Biochemist: The target is a DinB-like domain-containing protein from unclassified Candidatus Eisenbacteria.

Target sequence: MEVVSRHVLALPEGFRAREIASFVSQMDDQTRRLTADTRGATVEELGWQPAQGMNTIGMLLAHIAIVEVHWTQFGVLGRAPAPFVESLGIGGDDDGMPLPAEGTPPAALAGKDLAFFDDLLARARRQYKEVATGLAESDLDRVVTRTDRRGRARELDVRWILYHMLEHFAGHYGQILLLRHQYRARQPKA

Starting minibinder, our first template: SEEKIKKIIYEKVMEIYELAEEKGNLTPEEMYEMLKEFVEKHGLSEELLEKGYRYLMKLLDDDF

Structure prediction before any mutation:
């Protein structure tokens, strides 16, 4: 029987625990699949807003990168994330999210092509991996307290933060696929 | 410079967030008003207020 696809989460070297290496492998698999599923997206499609106040694919791609930096630097290490977001080549607010009800995409993303967003994602992953190399297995159980969006205290551990970056990526990945479908469905018939 | 001004906003947002952690009952609306007051007091733009707000919302894990 011919093998037609391969889904293997190889554990990369250079990490202090297999569980951490597994998170890294899963994050990289998400990026590989997203990159494949956005191949051929034009500047027009990346900037397409379905209606006022709605996010674009480009905004979501930038958002994924920015949030990965936030959870890595602020979530895991307690560092102010803005300088690290700036090192991606954009500000901490250049994804434009959240948009106001009649908001339009941020000017910082206007005219940006797929290569620009792929580079943002790669840079965010680089800092993620750099931090991950410093984590011991016991760090995964460390609990931090953060303020939730209602002003209440929440507790979360580093293991959950690593999981959350994966689920956050996957959620917005699904939104990006929906936008690609909507963009194609709204074009005039050929 | 625009970079120095952005740094001022981001630092103020971190200050507000840290106060919220310390108090444990500061709502996002209250935090926004503190940021807005700072922006207005220092003659900063509405654009900078919006940048700071988006940064704040990410610190609070607001994903909308």
């Amino acid at each position: 029987m011919e093998v037609v696809s391969r889904h293997v989460l190889a554990l990369p070297e250079g990490f202090r625990a297999r569980e951490i290496a597994s998170f890294v492998s899963q994050m990289d698999d998400q990026t590989r699949r997203l990159t494949a599923d956005t191949r051929g997206a034009t500047v027009e499609e990346l900037g397409w807003q379905p209606a006022q106040g709605m996010n674009t694919i480009g905004m979501l791609l930038a958002h994924i990168a920015i949030v990965e930096v936030h959870w890595t630097q602020f979530g895991v290490l307690g560092r102010a994330p803005a300088p690290f977001v700036e090192s991606l080549g954009i500000g901490g607010d250049d994804d434009g999210m959240p948009l106001p009800a009649e908001g339009t995409p941020p000017a910082a993303l206007a005219g940006k092509d797929l290569a620009f967003f792929d580079d943002l994602l790669a840079r965010a992953r680089r800092q993620y991996k750099e931090v991950a190399t410093g984590l011991a297995e016991s760090d995964l159980d460390r609990v931090v307290t953060r303020t939730d969006r209602r002003g209440r205290a929440r507790e979360l551990d580093v293991r959950w933060i690593l999981y959350h970056m994966l689920e956050h990526f996957a959620g917005h990945y699904g939104q990006i696929l929906l936008l690609r479908h909507q963009y194609r469905a709204r074009q005039p018939k050929a | 410079s625009e970079e120095k001004i952005k740094k001022i906003i981001y630092e103020k947002v971190m200050e507000i967030y840290e106060l919220a952690e310390e108090k444990g009952n500061l709502t996002p609306e209250e935090m926004y008003e503190m940021l807005k007051e700072f922006v207005e007091k220092h003659g900063l733009s509405e654009e900078l207020l919006e940048k700071g707000y988006r940064y704040l919302m990410k610190l609070l894990d607001d994903d909308f």

Structural biologist: All structures and binding effects here are computed estimates, untested by experiment.

Biochemist: What happens with the binder mutations phenylalanine 38 to tyrosine and tyrosine 55 to valine?

Structural biologist: This candidate is predicted to bind more weakly than the template. Position 38, in helix 2, makes no lasting contact either way. In helix 3, Tyr55 lies against target His70, Pro81 and Ala82, hydrogen-bonding to Ala82's backbone. Valine lacks that reach and hydroxyl, and meets target Gly92 and Asp93 instead.

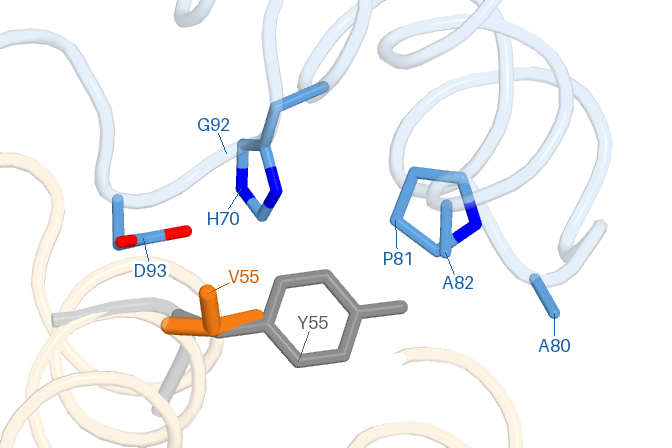
Tyrosine 55 to valine near target His70, Pro81, Ala82 and Asp93, with the old side chain gray, the new orange and target residues blue. The close-ups each come from a single predicted structure, whose polar contacts are dashed; some don't hold up in repeat predictions, and the text doesn't count them.

Biochemist: And glutamate 21 to alanine with tyrosine 55 to valine?

Structural biologist: Predicted binding is weaker. Position 21, in helix 1, only grazes target Thr147 with either side chain. Val55 touches target Pro81 and Asp93, but the binder shifts, and its Pro28 leaves target Arg149 and Arg150.

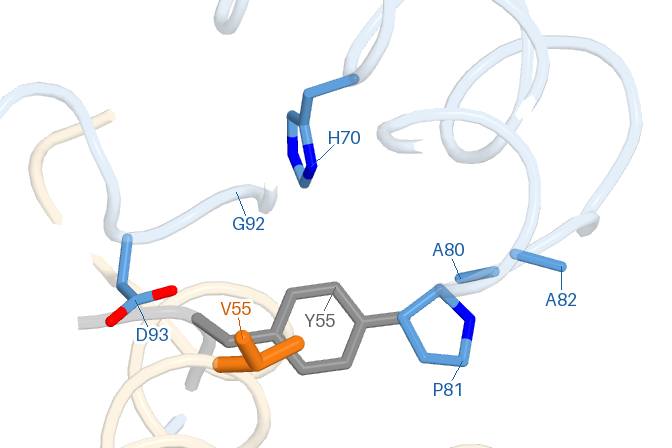
Tyrosine 55 to valine near target Pro81, Ala82 and Asp93.

Biochemist: What about lysine 4 to glutamate with tyrosine 55 to valine?

Structural biologist: The pair is expected to bind more weakly. Position 4, in helix 1, has no steady partner before or after. Here Val55 finds none either, so the tyrosine's lost contacts may be the cost.

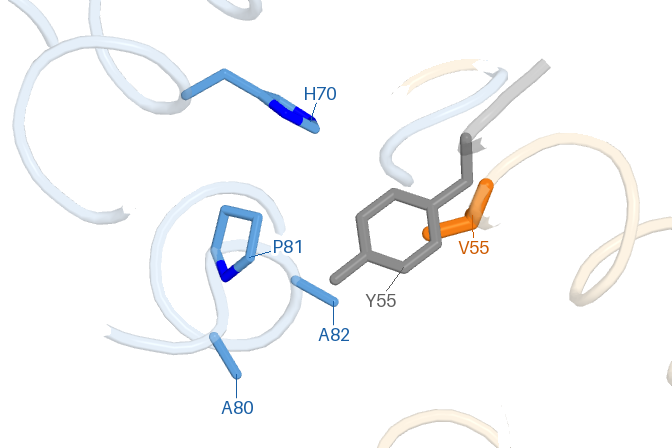
Tyrosine 55 to valine near target His70, Pro81 and Ala82.

Biochemist: How do arginine 54 to asparagine and phenylalanine 64 to glutamine fare?

Structural biologist: Modelled binding is much weaker. Arg54, in helix 3, forms a salt bridge with target Asp93 and lies along the loop from Gly96 to Pro98. Short, neutral asparagine keeps none of this, the likelier cause, since the terminal Phe64 only brushes the target before glutamine loses touch.

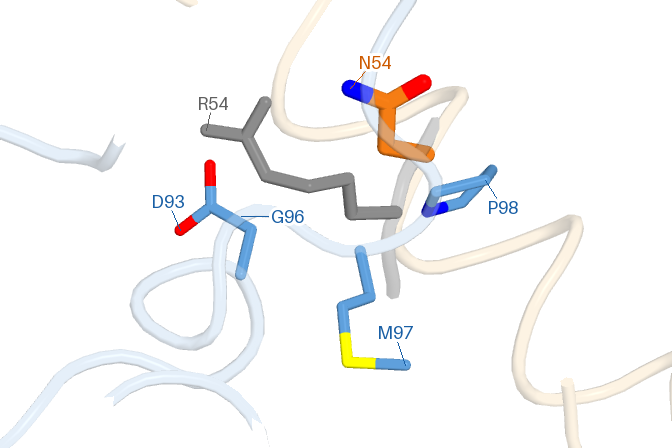
Arginine 54 to asparagine near target Asp93, Met97 and Pro98.

Biochemist: Leucine 26 to valine with lysine 58 to alanine?

Structural biologist: That candidate is predicted to bind far more weakly, with no reliable placement. Leu26, in a loop, merely skims target Gly151. Lys58, in helix 3, rests on target Ile66 and His70, pairs with Asp95 and hydrogen-bonds to Met97's backbone. Alanine has neither the length nor the charge, which probably matters more.

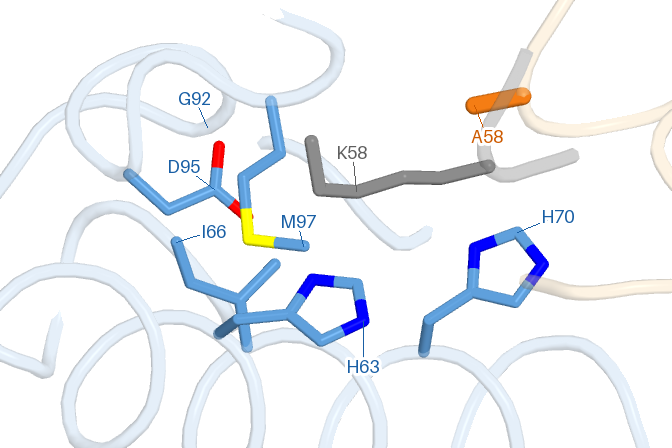
Lysine 58 to alanine near target Ile66, His70, Asp95 and Met97.

Biochemist: What of lysine 6 to leucine and methionine 14 to isoleucine, both in helix 1?

Structural biologist: Much weaker binding is predicted, and the docking is uncertain. Lys6 hardly reaches target Glu86, whereas Met14 sits against target Phe74 and Ala80. Branched isoleucine may fit that hydrophobic patch less well than flexible methionine.

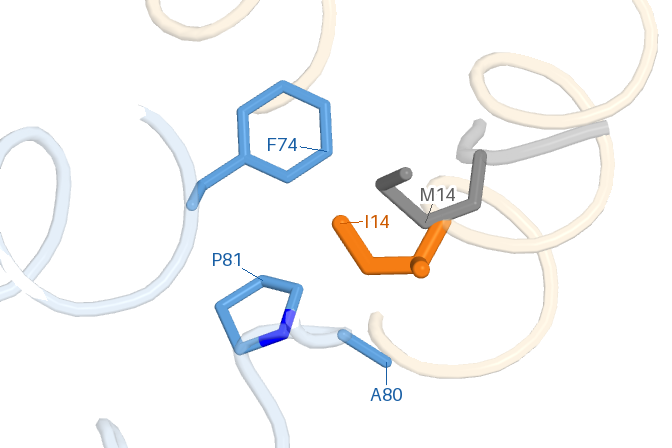
Methionine 14 to isoleucine near target Phe74, Ala80 and Pro81.

Biochemist: And tyrosine 17 to leucine with tyrosine 55 to phenylalanine?

Structural biologist: They are predicted to weaken binding. Tyr17, in helix 1, touches target Phe74 and Thr147 and hydrogen-bonds to Thr147's backbone; leucine retains only Phe74. As the binder shifts, Phe55 moves to target Phe84, Gly92 and Asp93. Both hydroxyls are gone, so either loss could contribute.

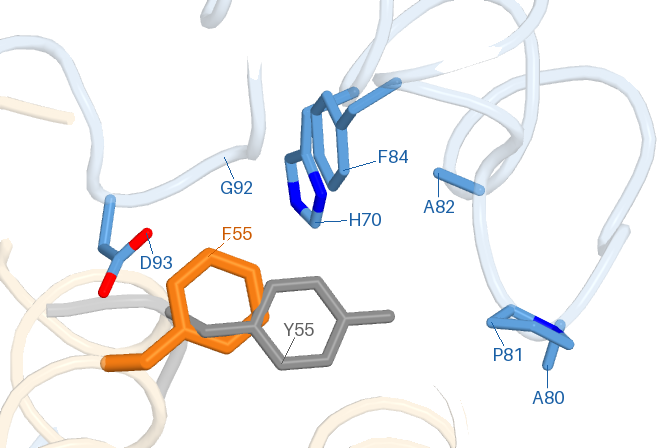
Tyrosine 55 to phenylalanine near target Ala82, Phe84, Gly92 and Asp93.

Biochemist: Lysine 6 to arginine with leucine 26 to tyrosine?

Structural biologist: Predicted binding is essentially unchanged, so the template stays. Arg6 gains a salt bridge with target Glu86, while Tyr26, like leucine, only skims target Gly151. Binder Arg54 loses its hydrogen bond to target Asp93's backbone, perhaps offsetting the gain.

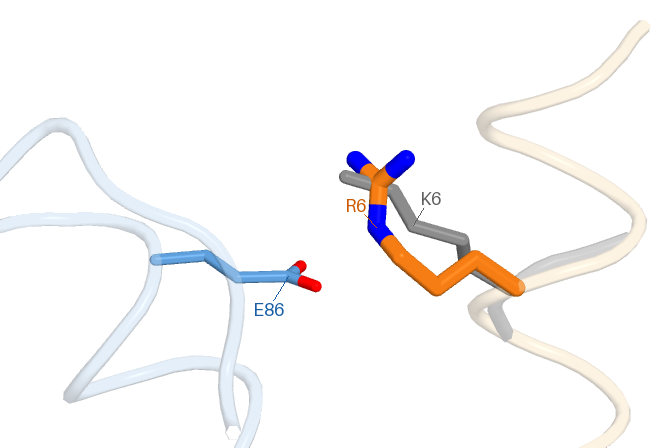
Lysine 6 to arginine near target Glu86.

Biochemist: How about tyrosine 17 to phenylalanine and arginine 54 to glycine?

Structural biologist: This one is expected to bind far more weakly and has no dependable pose. Phenylalanine cannot hydrogen-bond to target Thr147 as tyrosine does. Glycine removes the charge facing target Asp93 and may also loosen helix 3.

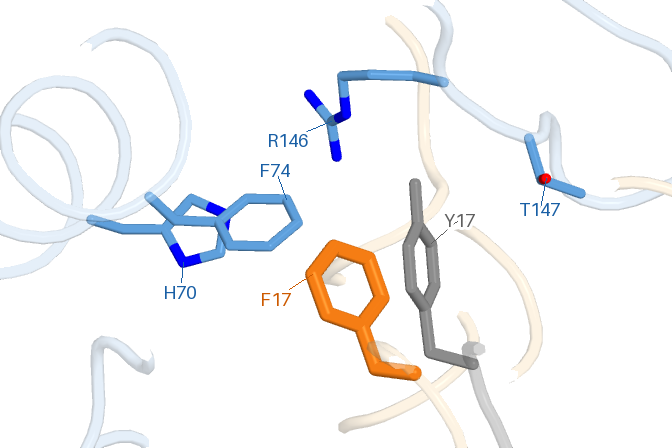
Tyrosine 17 to phenylalanine near target Phe74 and Thr147.

Biochemist: Tyrosine 17 to arginine with proline 28 to glutamate?

Structural biologist: Computed binding falls sharply, leaving the arrangement unresolved. Arginine replaces the ring beside target Phe74 with a charge, plausibly a poor match. Pro28, in helix 2, leans on target Arg149 and Arg150; glutamate might complement them, but the pair shows no benefit.

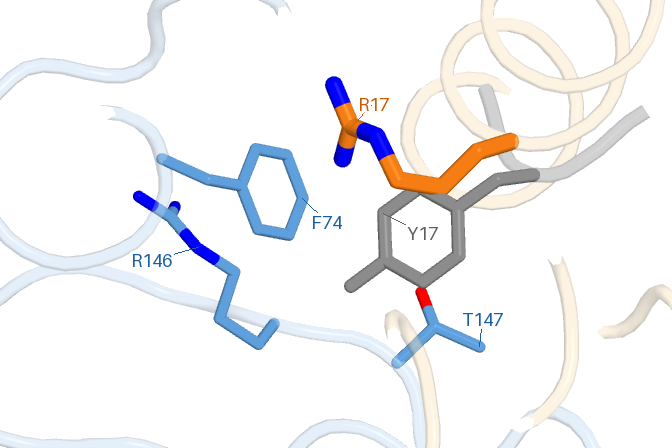
Tyrosine 17 to arginine near target Phe74, Arg146 and Thr147.

Biochemist: What about arginine 54 to lysine and leucine 59 to isoleucine?

Structural biologist: The candidate is predicted to bind much more weakly, without a trustworthy pose. Lysine keeps the charge but lacks arginine's broad hydrogen-bonding group for target Asp93. Leu59, in helix 3, nestles against target Phe74 and Pro81, where different branching may fit poorly. Either could be responsible.

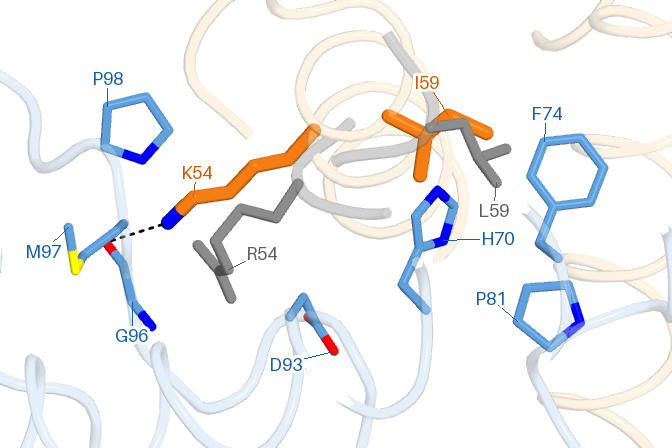
Arginine 54 to lysine and leucine 59 to isoleucine near target Phe74, Pro81 and Asp93.

Biochemist: And lysine 6 to tyrosine with tyrosine 55 to valine?

Structural biologist: This candidate is predicted to bind more tightly and becomes the template. Unlike lysine, Tyr6 lies against target Val85 and Gly91 and hydrogen-bonds to Asp94. Val55 meets target Pro81, Gly92 and Asp93 in a shifted pose. Since valine's earlier pairings fared worse, Tyr6 probably supplies the gain, alone or by exploiting the room valine leaves.

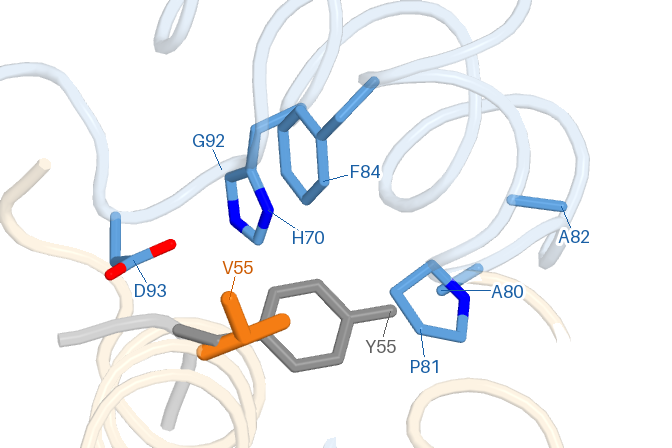
Tyrosine 55 to valine near target Pro81, Gly92 and Asp93.

Biochemist: Alanine 20 to valine with aspartate 62 to glycine?

Structural biologist: Tighter binding is predicted, so both mutations carry forward. In helix 1, Ala20 just grazes target Thr147, while the larger valine reaches Arg149. In the tail, Gly62 gives up aspartate's salt bridge with target Arg154, but binder Leu60's backbone now hydrogen-bonds to that arginine. Added packing or a more flexible tail could explain it.

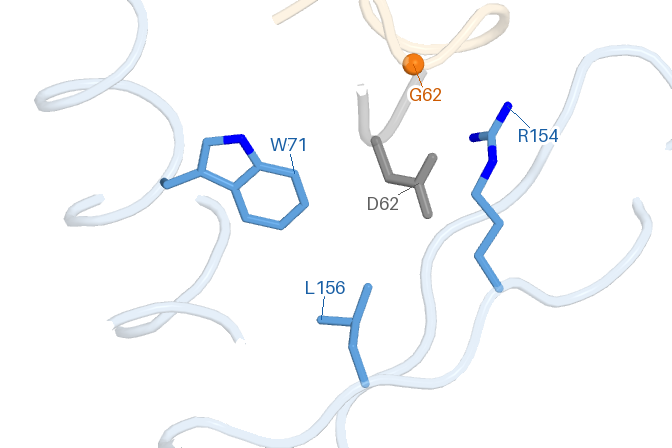
Aspartate 62 to glycine near target Trp71 and Arg154.

Biochemist: What do methionine 14 to phenylalanine and phenylalanine 64 to leucine do?

Structural biologist: Predicted binding is far weaker, with no convincing docking. In this template, Met14 fits against target Phe74, Ala80 and Pro81, where a rigid ring may crowd. Phe64 now covers target Ile66, His70 and Phe84, which the smaller leucine may do less well.

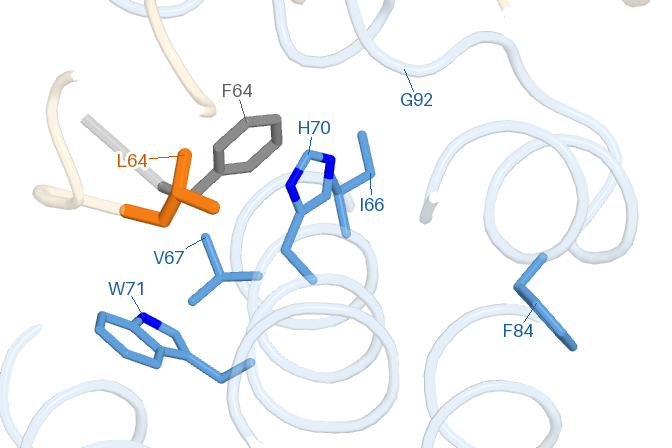
Phenylalanine 64 to leucine near target Ile66, His70 and Phe84.

Biochemist: Glycine 24 to aspartate with arginine 54 to glutamate?

Structural biologist: These are expected to weaken binding greatly, and the binder docks differently. Gly24, in a loop, skirts target Arg150 and Gly151; aspartate contacts Asp148 and hydrogen-bonds with Arg149. Glu54, however, loses the salt bridge to target Asp93, which would probably repel it.

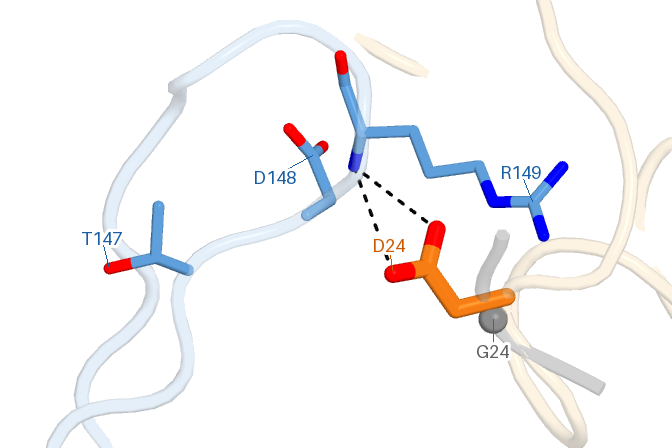
Glycine 24 to aspartate near target Asp148 and Arg149, with the old binder laid onto the new pose.

Biochemist: And glutamate 21 to alanine with leucine 48 to methionine?

Structural biologist: The pair is predicted to bind more tightly, giving a new template. Position 21 touches target Thr147 before and after, and position 48, in helix 3, has no steady partner either way. Target Arg149 trades packing with binder Asp61 for Met57, but the contacts don't clearly explain the gain.

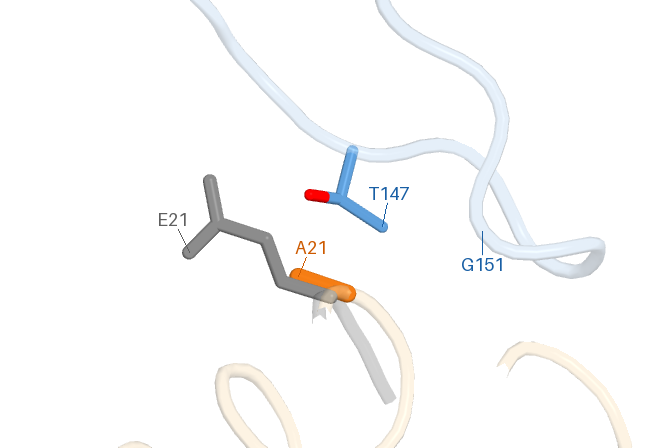
Glutamate 21 to alanine near target Thr147 and Gly151.

Biochemist: Tyrosine 17 to proline with lysine 58 to glutamate?

Structural biologist: Modelled binding is much weaker, and no pose is credible. Proline removes the ring and hydroxyl facing target Phe74 and Thr147 and may kink helix 1. Glutamate puts a negative charge where lysine pairs with target Asp95 and hydrogen-bonds to the Gly92 and Met97 backbones.

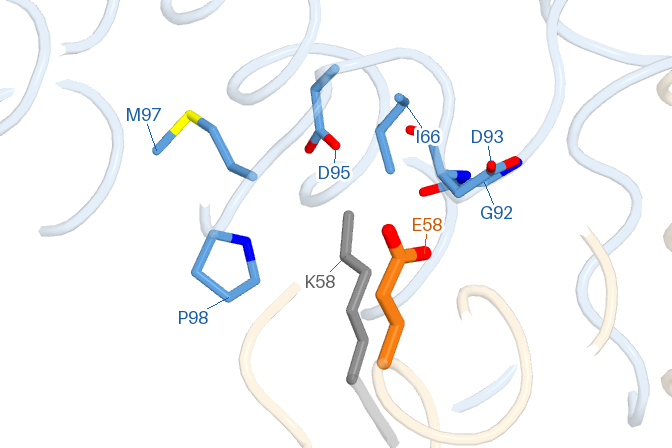
Lysine 58 to glutamate near target Gly92, Asp95 and Met97, with the variant laid onto the earlier design's pose.

Biochemist: Which design comes out best overall?

Structural biologist: The one carrying Tyr6, Val20, Ala21, Met48, Val55 and Gly62. It is predicted to bind far more tightly than the start, with a confidently modelled interface.

Final sequence: SEEKIYKIIYEKVMEIYELVAEKGNLTPEEMYEMLKEFVEKHGLSEEMLEKGYRVLMKLLDGDF

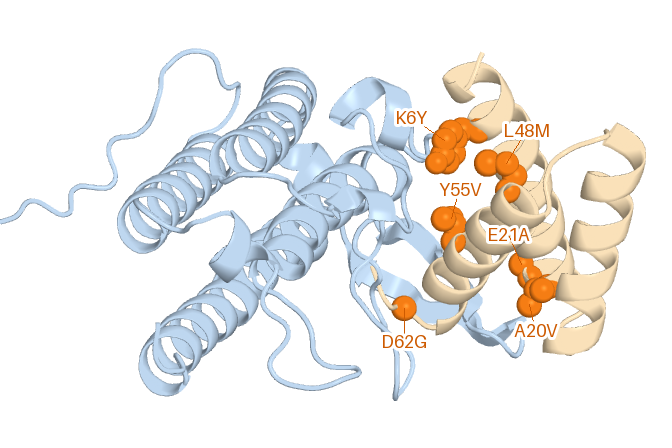
The final complex, target pale blue and binder pale orange, with side chains that differ from the start as orange spheres.

Biochemist: So what does this target want from a binder?

Structural biologist: The predictions favor positive side chains facing the target's acidic loop: binder Lys51, Arg54 and Lys58 against Asp93, Asp94 and Asp95. They favor hydrophobic Met14 and Leu59 on target Phe74, with Tyr17 also hydrogen-bonding to Thr147, and Phe64 over target Ile66, His70 and Phe84. Tyr6 adds an aromatic contact at target Val85, and Val55 is favored only alongside it. Small residues are accommodated at binder positions 20, 21 and 62.

They argue against removing or reversing the charge at 54 or 58, and against replacing Tyr17 or Met14. Even conservative swaps around these positions deserve caution, though the mutations come in pairs, so each residue's share remains an inference.